The target is L-dopachrome isomerase from Negativicutes, possibly just one domain of it: MPMIQVKVTTPLTAEQDVKIHDELTKAVVEVFHKPIDYVMVNVEPDSDLWMAGQKLAKGVYVSACLMGDMKNNDCDAFTARVCELFKQTLGIEGVHVYITFQTINQWGWDGKIL

The starting binder is an antibody Fv: VH: QVQLVQSGAEVKKPGSSVKVSCKASGGDINQFAISWVRQAPGQGLEWMGWIHRYPDKTNYAQKFQGRVIITADESSNTAYMELNSLKSEDTAVYYCAKRSGAVFEGGRLRLNRGLDIWGQGTMVTVSS VL: DIVLTQTPLSLPVSLGDQASISCRSSQSLLDDNGNTFLHWYLQKPGQSPKLLIYKVSNRASGVPDRFSGSGSGTDFTLKISRVEAEDLGVYFCSQSRPFSTITFGAGTKLELK

The two are predicted to dock like this:
């Protein structure tokens, strides 16, 4: 049950894809203190993102859904790590990164609700 | 460095219940699963069940289903195992153990799932 | 569900011998993601079990390199290249292939002849 969904404008090499998945998983575990066993990450490259009415050559949207309350300080720390990750991996500047955080109370898993 | 410290030995009569505690230190009980494993004198290891405190998920071995209740208290960082309707066959050492999650090696996450930290064990003797 | 069969159940040795312990699983312990969730524990007399090897061949922290694990699918082996007195005790294999359950082998007692 944390679910991290990423839409990124650029294509990804196999190496970049693995790095982004690994680093997002690590950030969820370390920043939000979640057991890794339940962390899911999806990364969709080649996404058609527009900002200020213009197509972004380089941009990222991240949707973070978690069970339980999230502290603003933790969300801020996660934002900083994610922005640094995409800057270093893909050259994407933080002004073109949105991250949304949602508390989701109902999760289905293994044939029933958690 | 996580450590698990269990409550002391108990002597119980048949038909009663026992509740063993397992206090974690050096780590947050919300971040890992706690398993309970017992060992009758001269016998092997028998997994009883586990709890992840967050999302507060439990699972029990079928043999113990209906007799065992595993809980955790976040404020005291302590897991508990309660075994009801005790029989002489329940005489055993009861261990709590922490499930290893992922380790970060060489820039990659690696799953482990082994029980990497064990409590000292709690002897429960059931006799009339 | 998943049954682990250890052989032998008792293994008498002299110090300095090589020791080999087998664990066979009733089902493959390989998951769809390439992990094989077979672990080895050592329980020394009067002590709690201690994780020795995780995922077939990875030594836990502080475990000497004379311990090695191998195998795949359903058949696994723990080897000790030169048995020392501190290695005596009961060795258990264990599986955690299903997300929410764990089972143990019956144990192999490593003891002096």
């Amino acid at each position: 049950m944390p679910m991290i969904q990423v839409k990124v404008t650029t294509p990804l090499t196999a190496e970049q894809d693995v790095k982004i998945h690994d680093e997002l998983t690590k950030a969820v575990v370390e920043v939000f203190h979640k057991p890794i066993d339940y962390v899911m990450v999806n990364v969709e490259p080649d996404s058609d993102l527009w900002m200020a009415g213009q197509k972004l050559a380089k941009g990222v949207y991240v949707s973070a859904c978690l069970m339980g309350d999230m502290k603003n300080n933790d969300c801020d720390a996660f934002t900083a790590r994610v922005c640094e990750l995409f800057k270093q991996t893909l050259g994407i500047e933080g002004v073109h990164v949105y991250i949304t955080f949602q508390t989701i109370n109902q999760w289905g898993w293994d044939g029933k609700i958690l | 460095q996580v450590q698990l410290v269990q409550s002391g030995a108990e002597v119980k009569k048949p038909g009663s219940s026992v509740k063993v505690s397992c206090k974690a230190s050096g780590g947050d009980i919300n971040q890992f699963a706690i398993s309970w494993v017992r060992q009758a004198p001269g016998q092997g290891l028998e997994w009883m069940g586990w709890i992840h405190r967050y999302p507060d998920k439990t699972n029990y071995a079928q043999k113990f289903q209906g007799r065992v209740i595993i809980t955790a208290d976040e404020s005291s960082n302590t897991a508990y195992m309660e075994l009801n309707s005790l029989k002489s066959e329940d005489t055993a050492v009861y261990y709590c153990a922490k499930r290893s999650g992922a380790v970060f090696e060489g820039g990659r996450l690696r799953l482990n799932r082994g029980l990497d930290i064990w409590g000292q064990g709690t002897m429960v003797t059931v006799s009339s | 569900d998943i049954v682990l069969t250890q052989t032998p159940l008792s293994l008498p040795v002299s110090l300095g011998d090589q020791a080999s312990i087998s664990c066979r699983s009733s089902q493959s312990l390989l998951d769809d993601n390439g992990n094989t969730f077979l672990h080895w524990y050592l329980q020394k007399p009067g002590q709690s079990p201690k994780l020795l090897i995780y995922k077939v061949s990875n030594r836990a922290s502080g475990v000497p390199d004379r311990f090695s694990g191998s195998g795949s699918g359903t058949d696994f082996t723990l080897k000790i290249s030169r048995v020392e007195a501190e290695d005596l005790g009961v060795y258990f294999c264990s599986q955690s292939r299903p997300f929410s359950t764990i089972t143990f082998g019956a144990g192999t007692k490593l003891e002096l002849k």

Binder residues carry H: for the heavy chain or L: for the light, numbered sequentially along each chain; residues without a prefix are the target's. The site combines a helical face running from Val18 to Glu30, the stretch from His33 to Tyr38, and nearby Met1, Met67, Trp109 and Leu114. It offers greasy patches interspersed with charges, including Asp22, Lys34 and Asp37.

Every structure and binding effect here, however believable, comes from computation and has not been measured. Each mutant is compared with the template, the best design up to that point, beginning with the starting Fv.

## H:Gly101

What happens when we change H:glycine 101 to asparagine, in CDR-H3? Predicted binding is about the same, and the template stays. The glycine only grazes Ile36, whereas the asparagine's amide hydrogen-bonds to that residue's backbone. Perhaps the new bond merely repays the cost of stripping water from both partners.

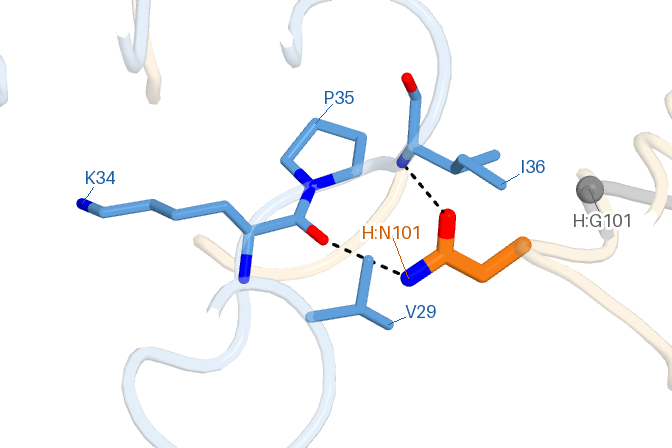
H:glycine 101 to asparagine beside target Val29, Lys34, Pro35 and Ile36, with the old side chain gray, the new one orange and the target blue. These views use one predicted model apiece and draw its polar contacts as dashes; a bond that most other predictions lack is treated as absent in the text.

## H:Asn30

Does changing H:asparagine 30 to leucine, in CDR-H1, make a difference? The mutant ranks level with the template and is set aside. The asparagine brushes His33 and Pro35, and the leucine makes no lasting contact. There seems to be little to lose at this edge of the site.

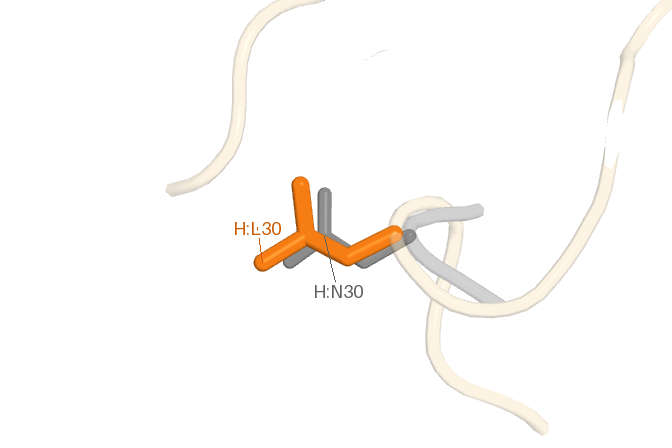
H:asparagine 30 to leucine, with no target residue near enough to draw.

## H:Phe104 and L:Phe99

What if we change H:phenylalanine 104 to isoleucine and L:phenylalanine 99 to aspartate? The modelled interaction gets weaker, so neither is kept. In the template, H:Phe104 rests on Lys26, while L:Phe99, in CDR-L3, lies against Asp37, Tyr38 and Trp109. The mutant cannot be placed reliably. Replacing a ring among aromatics with a negative charge beside Asp37 is a plausible cause, though the pair cannot be separated here.

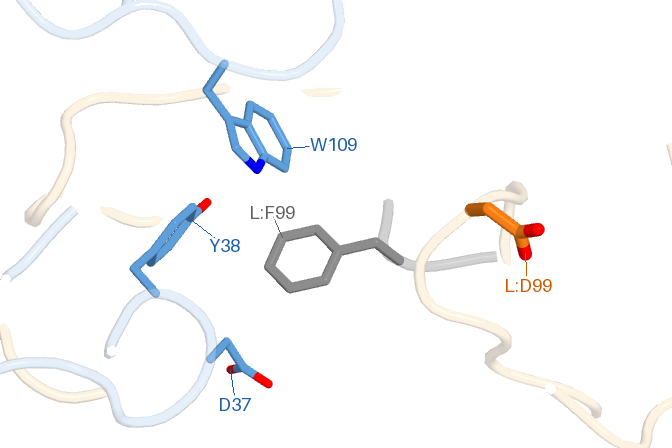
L:phenylalanine 99 to aspartate, overlaid on the template's pose, with target Asp37, Tyr38 and Trp109.

## CDR-H3 and L:Phe99

How about H:arginine 99 to serine, H:phenylalanine 104 to valine, H:glycine 107 to serine and L:phenylalanine 99 to tyrosine? This combination underperforms in silico and is dropped. H:Arg99 and H:Gly107 only skim Asp37 and Asp22, respectively, in the template, but both phenylalanines pack against the target. Removing a positive charge near Asp37 or adding a hydroxyl to the light-chain ring could be costly. Without a dependable pose, we cannot tell.

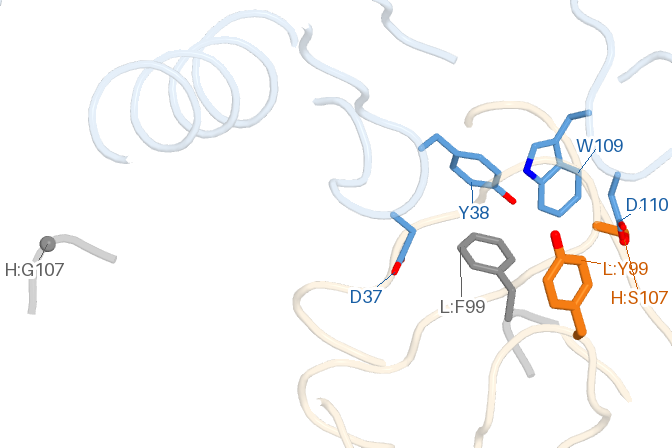
L:phenylalanine 99 to tyrosine and H:glycine 107 to serine, overlaid on the template's pose, with target Asp37, Tyr38, Trp109 and Asp110.

## H:Phe104

What does H:phenylalanine 104 to proline do on its own? The modelled interaction hardly changes, and we keep the template. Proline gives up the contact with Lys26, and H:Arg108 leaves Val18, but H:Leu111 now settles against Ile36 and Asp37. The loop appears able to trade contacts, which suggests that this ring is dispensable.

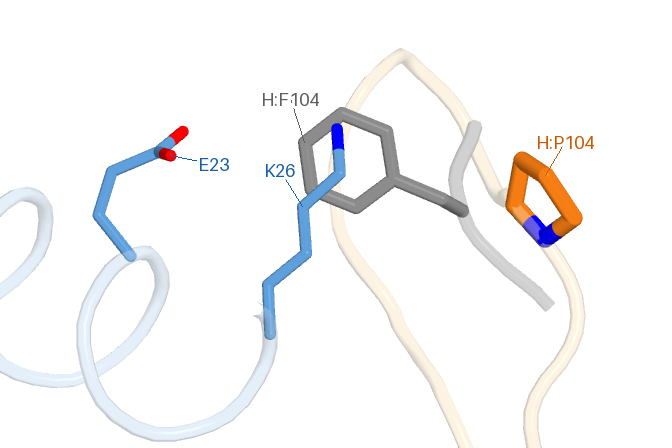
H:phenylalanine 104 to proline, near target Glu23 and Lys26.

## H:Pro55, CDR-H3 and L:Phe99

Where do we land with H:proline 55 to tryptophan, H:arginine 99 to lysine, H:alanine 102 to leucine and L:phenylalanine 99 to asparagine? Predicted binding is weaker, and none is retained. In the template, H:Pro55 of CDR-H2 nestles among Met1, Tyr38 and Leu114, and H:Ala102 meets Ile36. Larger side chains might crowd these spots, while asparagine removes the light chain's aromatic packing. The mutant's placement is uncertain, so these remain guesses.

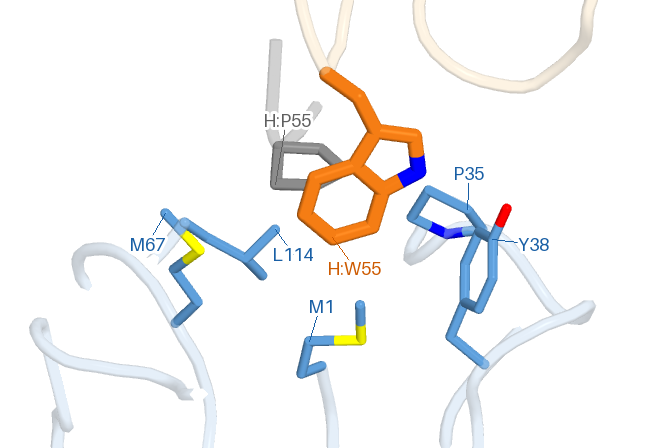
H:proline 55 to tryptophan, with target Met1, Pro35, Tyr38, Met67 and Leu114.

## H:Tyr54

What follows from H:tyrosine 54 to arginine, in CDR-H2? The mutant ranks lower and is discarded. The tyrosine lies against Met1, Lys34 and Met67 and hydrogen-bonds to the Met67 backbone; with arginine, no trustworthy pose emerges. A positive charge is probably unwelcome so close to Lys34.

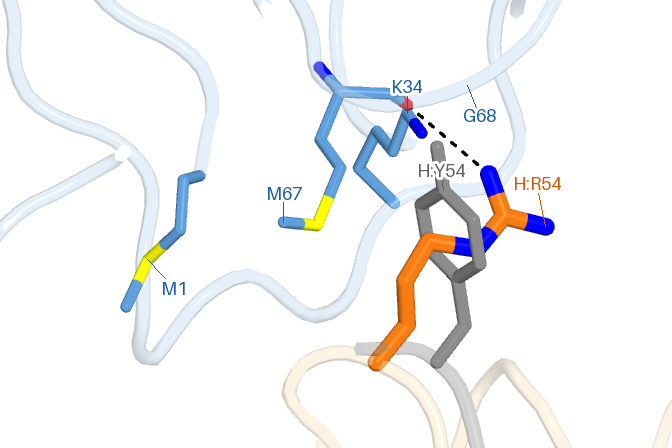
H:tyrosine 54 to arginine, with target Met1, Lys34, Met67 and Gly68.

## H:Pro55 and H:Leu111

How do H:proline 55 to arginine and H:leucine 111 to lysine fare together? They underperform in silico, leaving the template in place. The proline occupies a largely nonpolar niche, and the leucine lightly touches Ile36. Both mutations bring charge to greasy surfaces, a likely penalty, but the modelled complex is too uncertain to show which matters.

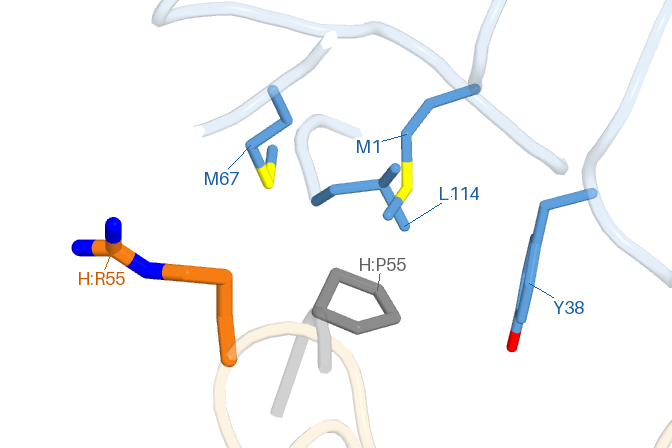
H:proline 55 to arginine, overlaid on the template's pose, with target Met1, Tyr38, Met67 and Leu114.

## H:His52 and H:Tyr54

And H:histidine 52 to serine with H:tyrosine 54 to glutamate? The ranking is about the same, so the template stands. The histidine packs against Pro35, Asp37 and Tyr38, and the tyrosine reaches Met1, Lys34 and Met67, so losing both rings looks expensive. Glutamate might suit Lys34, but the mutant has no reliable pose, and contacts cannot explain the tie.

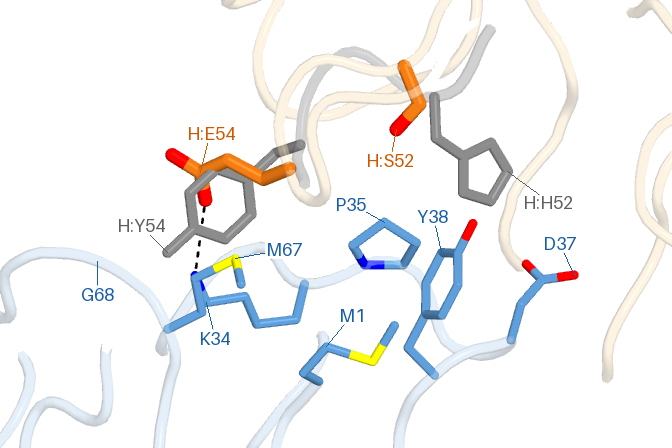
H:tyrosine 54 to glutamate and H:histidine 52 to serine, with target Met1, Lys34, Pro35, Asp37, Tyr38 and Met67.

## H:Gly101 and H:Ala102

What comes of H:glycine 101 to tryptophan plus H:alanine 102 to lysine? Predicted binding holds roughly steady, and we adopt neither. Tryptophan covers Val29 and Ile36, where glycine offered almost nothing, but lysine loses the alanine's contact with Ile36. Gain and loss may cancel.

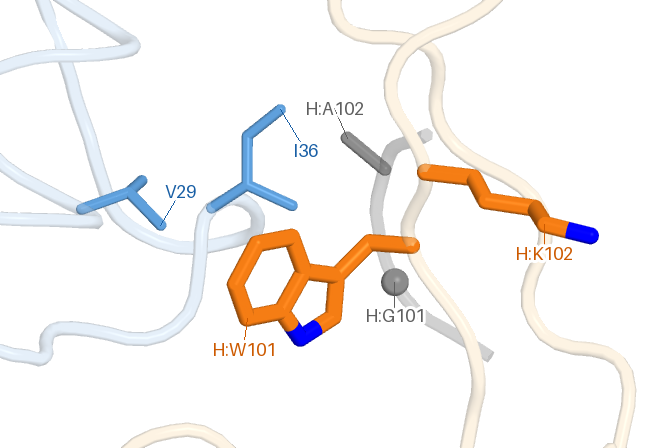
H:glycine 101 to tryptophan and H:alanine 102 to lysine, with target Val29 and Ile36.

## H:His52

What is the effect of H:histidine 52 to phenylalanine alone? The modelled interaction gets stronger, and this mutant becomes the template. Both rings touch Pro35, Asp37 and Tyr38, so the gain presumably lies in the quality of packing. Phenylalanine offers proline and tyrosine a broader nonpolar face, with no ring nitrogens to pull out of water.

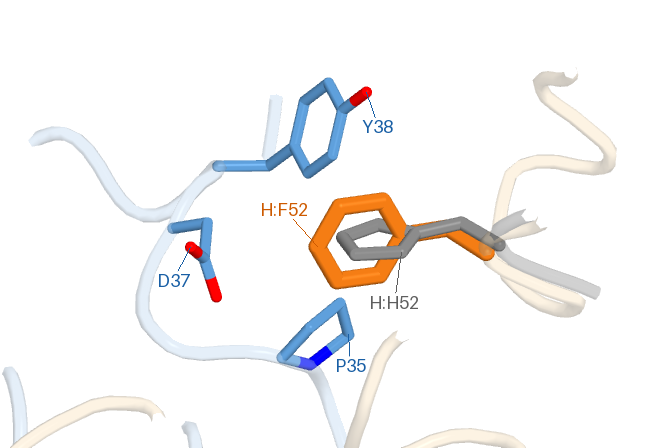
H:histidine 52 to phenylalanine, with target Pro35, Asp37 and Tyr38.

## H:Gln31 and H:Tyr54

How does the design respond to H:glutamine 31 to methionine and H:tyrosine 54 to isoleucine? It outperforms the template in silico by a wide margin, and both mutations carry forward.

In CDR-H1, the glutamine touches His33 and hydrogen-bonds to the Val29 backbone. Methionine exchanges that bond for packing on Val29, keeps His33, and H:Asp28 gains a hydrogen bond to His33. Isoleucine retains Met1 and Pro35 but gives up Lys34 and Met67, including the backbone bond. Better nonpolar fit around Val29 is a tempting explanation, although neither mutation is tested alone.

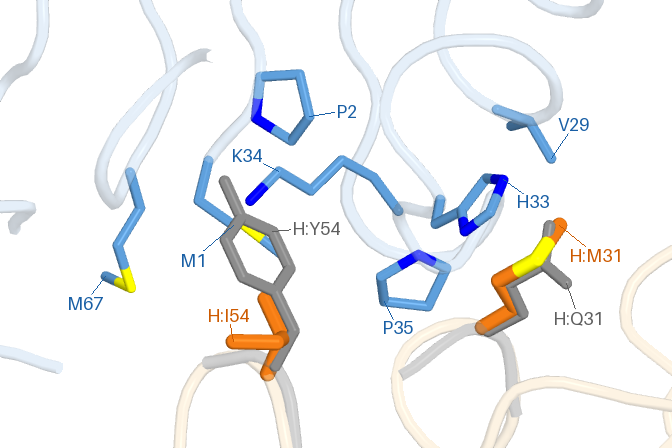
H:tyrosine 54 to isoleucine and H:glutamine 31 to methionine, with target Met1, Val29, His33, Lys34, Pro35 and Met67.

## H:Phe52 and CDR-H3

What about H:phenylalanine 52 to leucine, H:glycine 101 to asparagine, H:glycine 107 to arginine and H:leucine 109 to phenylalanine? Predicted binding is much weaker, and the template is unchanged. The mutant has no credible pose. It removes the ring over Pro35 and Tyr38, enlarges the leucine that fits against Asp22 and Thr25, and replaces glycines that may let the loop bend. The asparagine was harmless alone earlier, so suspicion falls more on the others.

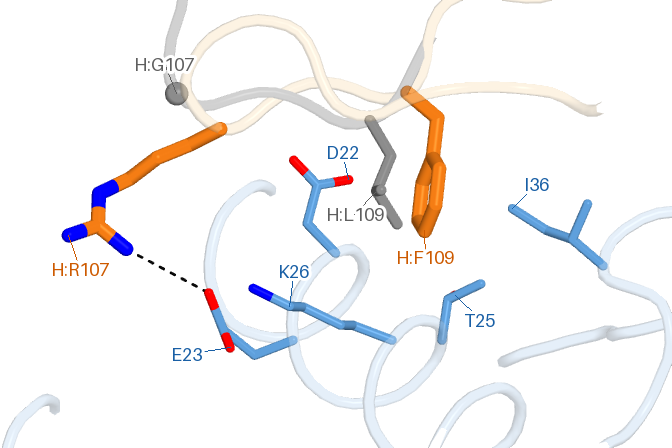
H:leucine 109 to phenylalanine and H:glycine 107 to arginine, with target Asp22, Glu23, Thr25, Lys26 and Ile36.

## CDR-H2 and CDR-H3

What do we get from H:arginine 53 to alanine, H:isoleucine 54 to tyrosine, H:serine 100 to asparagine and H:arginine 113 to tyrosine? The mutant ranks higher and takes over as the template.

H:Tyr54 recovers Lys34, Met67 and the backbone hydrogen bond. H:Tyr113 packs against Asp37 and hydrogen-bonds to it, where arginine had no stable contact. Elsewhere, H:Asp28 packs on His33 and H:Leu111 on Ile36. Positions H:53 and H:100 make no steady contact before or after. The tyrosines, which combine a packing surface with a hydrogen-bond donor, are the likeliest contributors, but indirect effects remain possible.

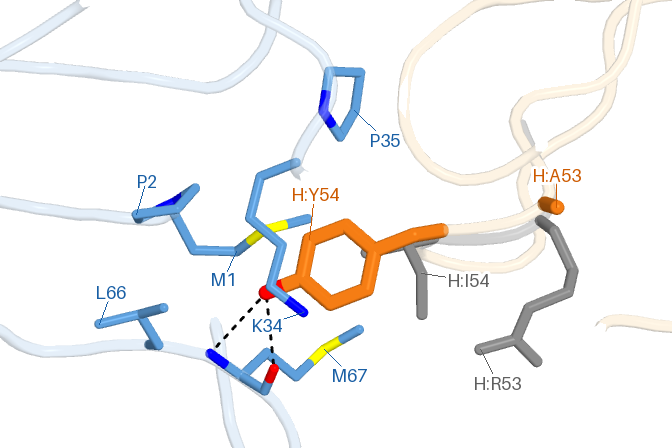
H:isoleucine 54 to tyrosine and H:arginine 53 to alanine, with target Met1, Pro2, Lys34, Pro35, Leu66 and Met67.

## H:Pro55 and CDR-H3

What results from H:proline 55 to leucine, H:phenylalanine 104 to proline, H:leucine 111 to isoleucine and H:tyrosine 113 to glutamate? The modelled interaction gets far weaker, and all are rejected.

H:Leu55 and H:Ile111 keep their predecessors' partners, while H:Pro104 lets go of Lys26, a loss tolerated earlier. H:Glu113, however, replaces the hydrogen bond to Asp37 with a nearby negative charge. H:Asp28 also leaves His33, and H:Phe52 leaves Pro35. New packing of H:Met31 on Lys34 and H:Leu109 on Lys26 evidently falls short. Repulsion from Asp37 is the leading suspect, though it is not isolated.

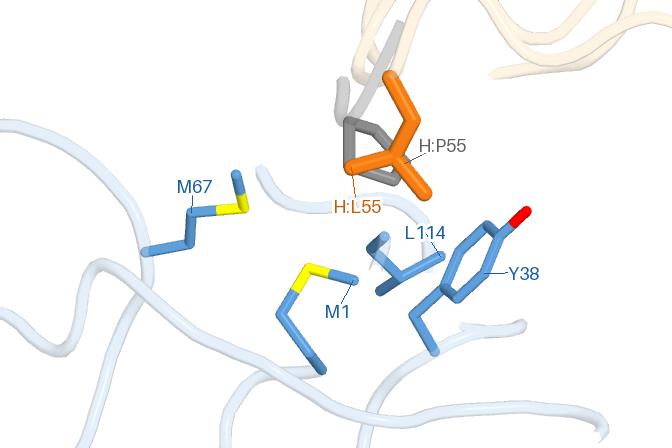
H:proline 55 to leucine, with target Met1, Tyr38, Met67 and Leu114.

## What the target wants

The best design overall is the template carrying H:Met31, H:Phe52, H:Ala53, H:Asn100 and H:Tyr113, with H:Tyr54 restored. It ranks far higher than the start, and its interface is predicted with confidence: VH: QVQLVQSGAEVKKPGSSVKVSCKASGGDINMFAISWVRQAPGQGLEWMGWIFAYPDKTNYAQKFQGRVIITADESSNTAYMELNSLKSEDTAVYYCAKRNGAVFEGGRLRLNYGLDIWGQGTMVTVSS VL: DIVLTQTPLSLPVSLGDQASISCRSSQSLLDDNGNTFLHWYLQKPGQSPKLLIYKVSNRASGVPDRFSGSGSGTDFTLKISRVEAEDLGVYFCSQSRPFSTITFGAGTKLELK

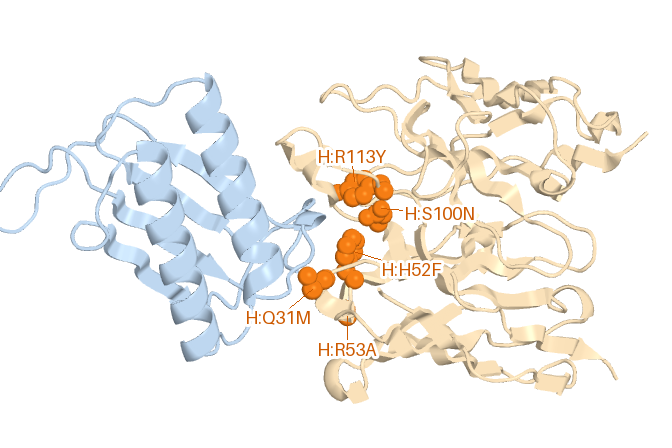
The whole final complex, target pale blue and binder pale orange, with side chains that differ from the start as orange spheres.

The predictions favor nonpolar cover over the target's greasy patches. H:Phe52 on Pro35 and Tyr38 is the only gain traced to a single mutation. Alongside it, H:Met31 covers Val29 and His33, compact H:Pro55 fits among Met1, Tyr38, Met67 and Leu114, and L:Phe99 meets Tyr38 and Trp109. H:Leu109 and H:Leu111 rest on Ile36. Position H:54 accommodates isoleucine, but tyrosine also reaches the Met67 backbone.

They also favor complementary partners for the polar residues. Asp37 takes a hydrogen bond from H:Tyr113 and a salt bridge from H:Arg99, Asp22 pairs with H:Arg108, and His33 bonds to H:Asp28. H:Lys57 still sits near the like-charged Lys112, and no mutant tests it. Positions H:30, H:101 and H:104 appear more forgiving.

The models argue against arginine at H:54. More tentatively, since these mutations come only in combinations, they argue against negative charge beside Asp37, larger or charged side chains at H:55, and replacing L:Phe99.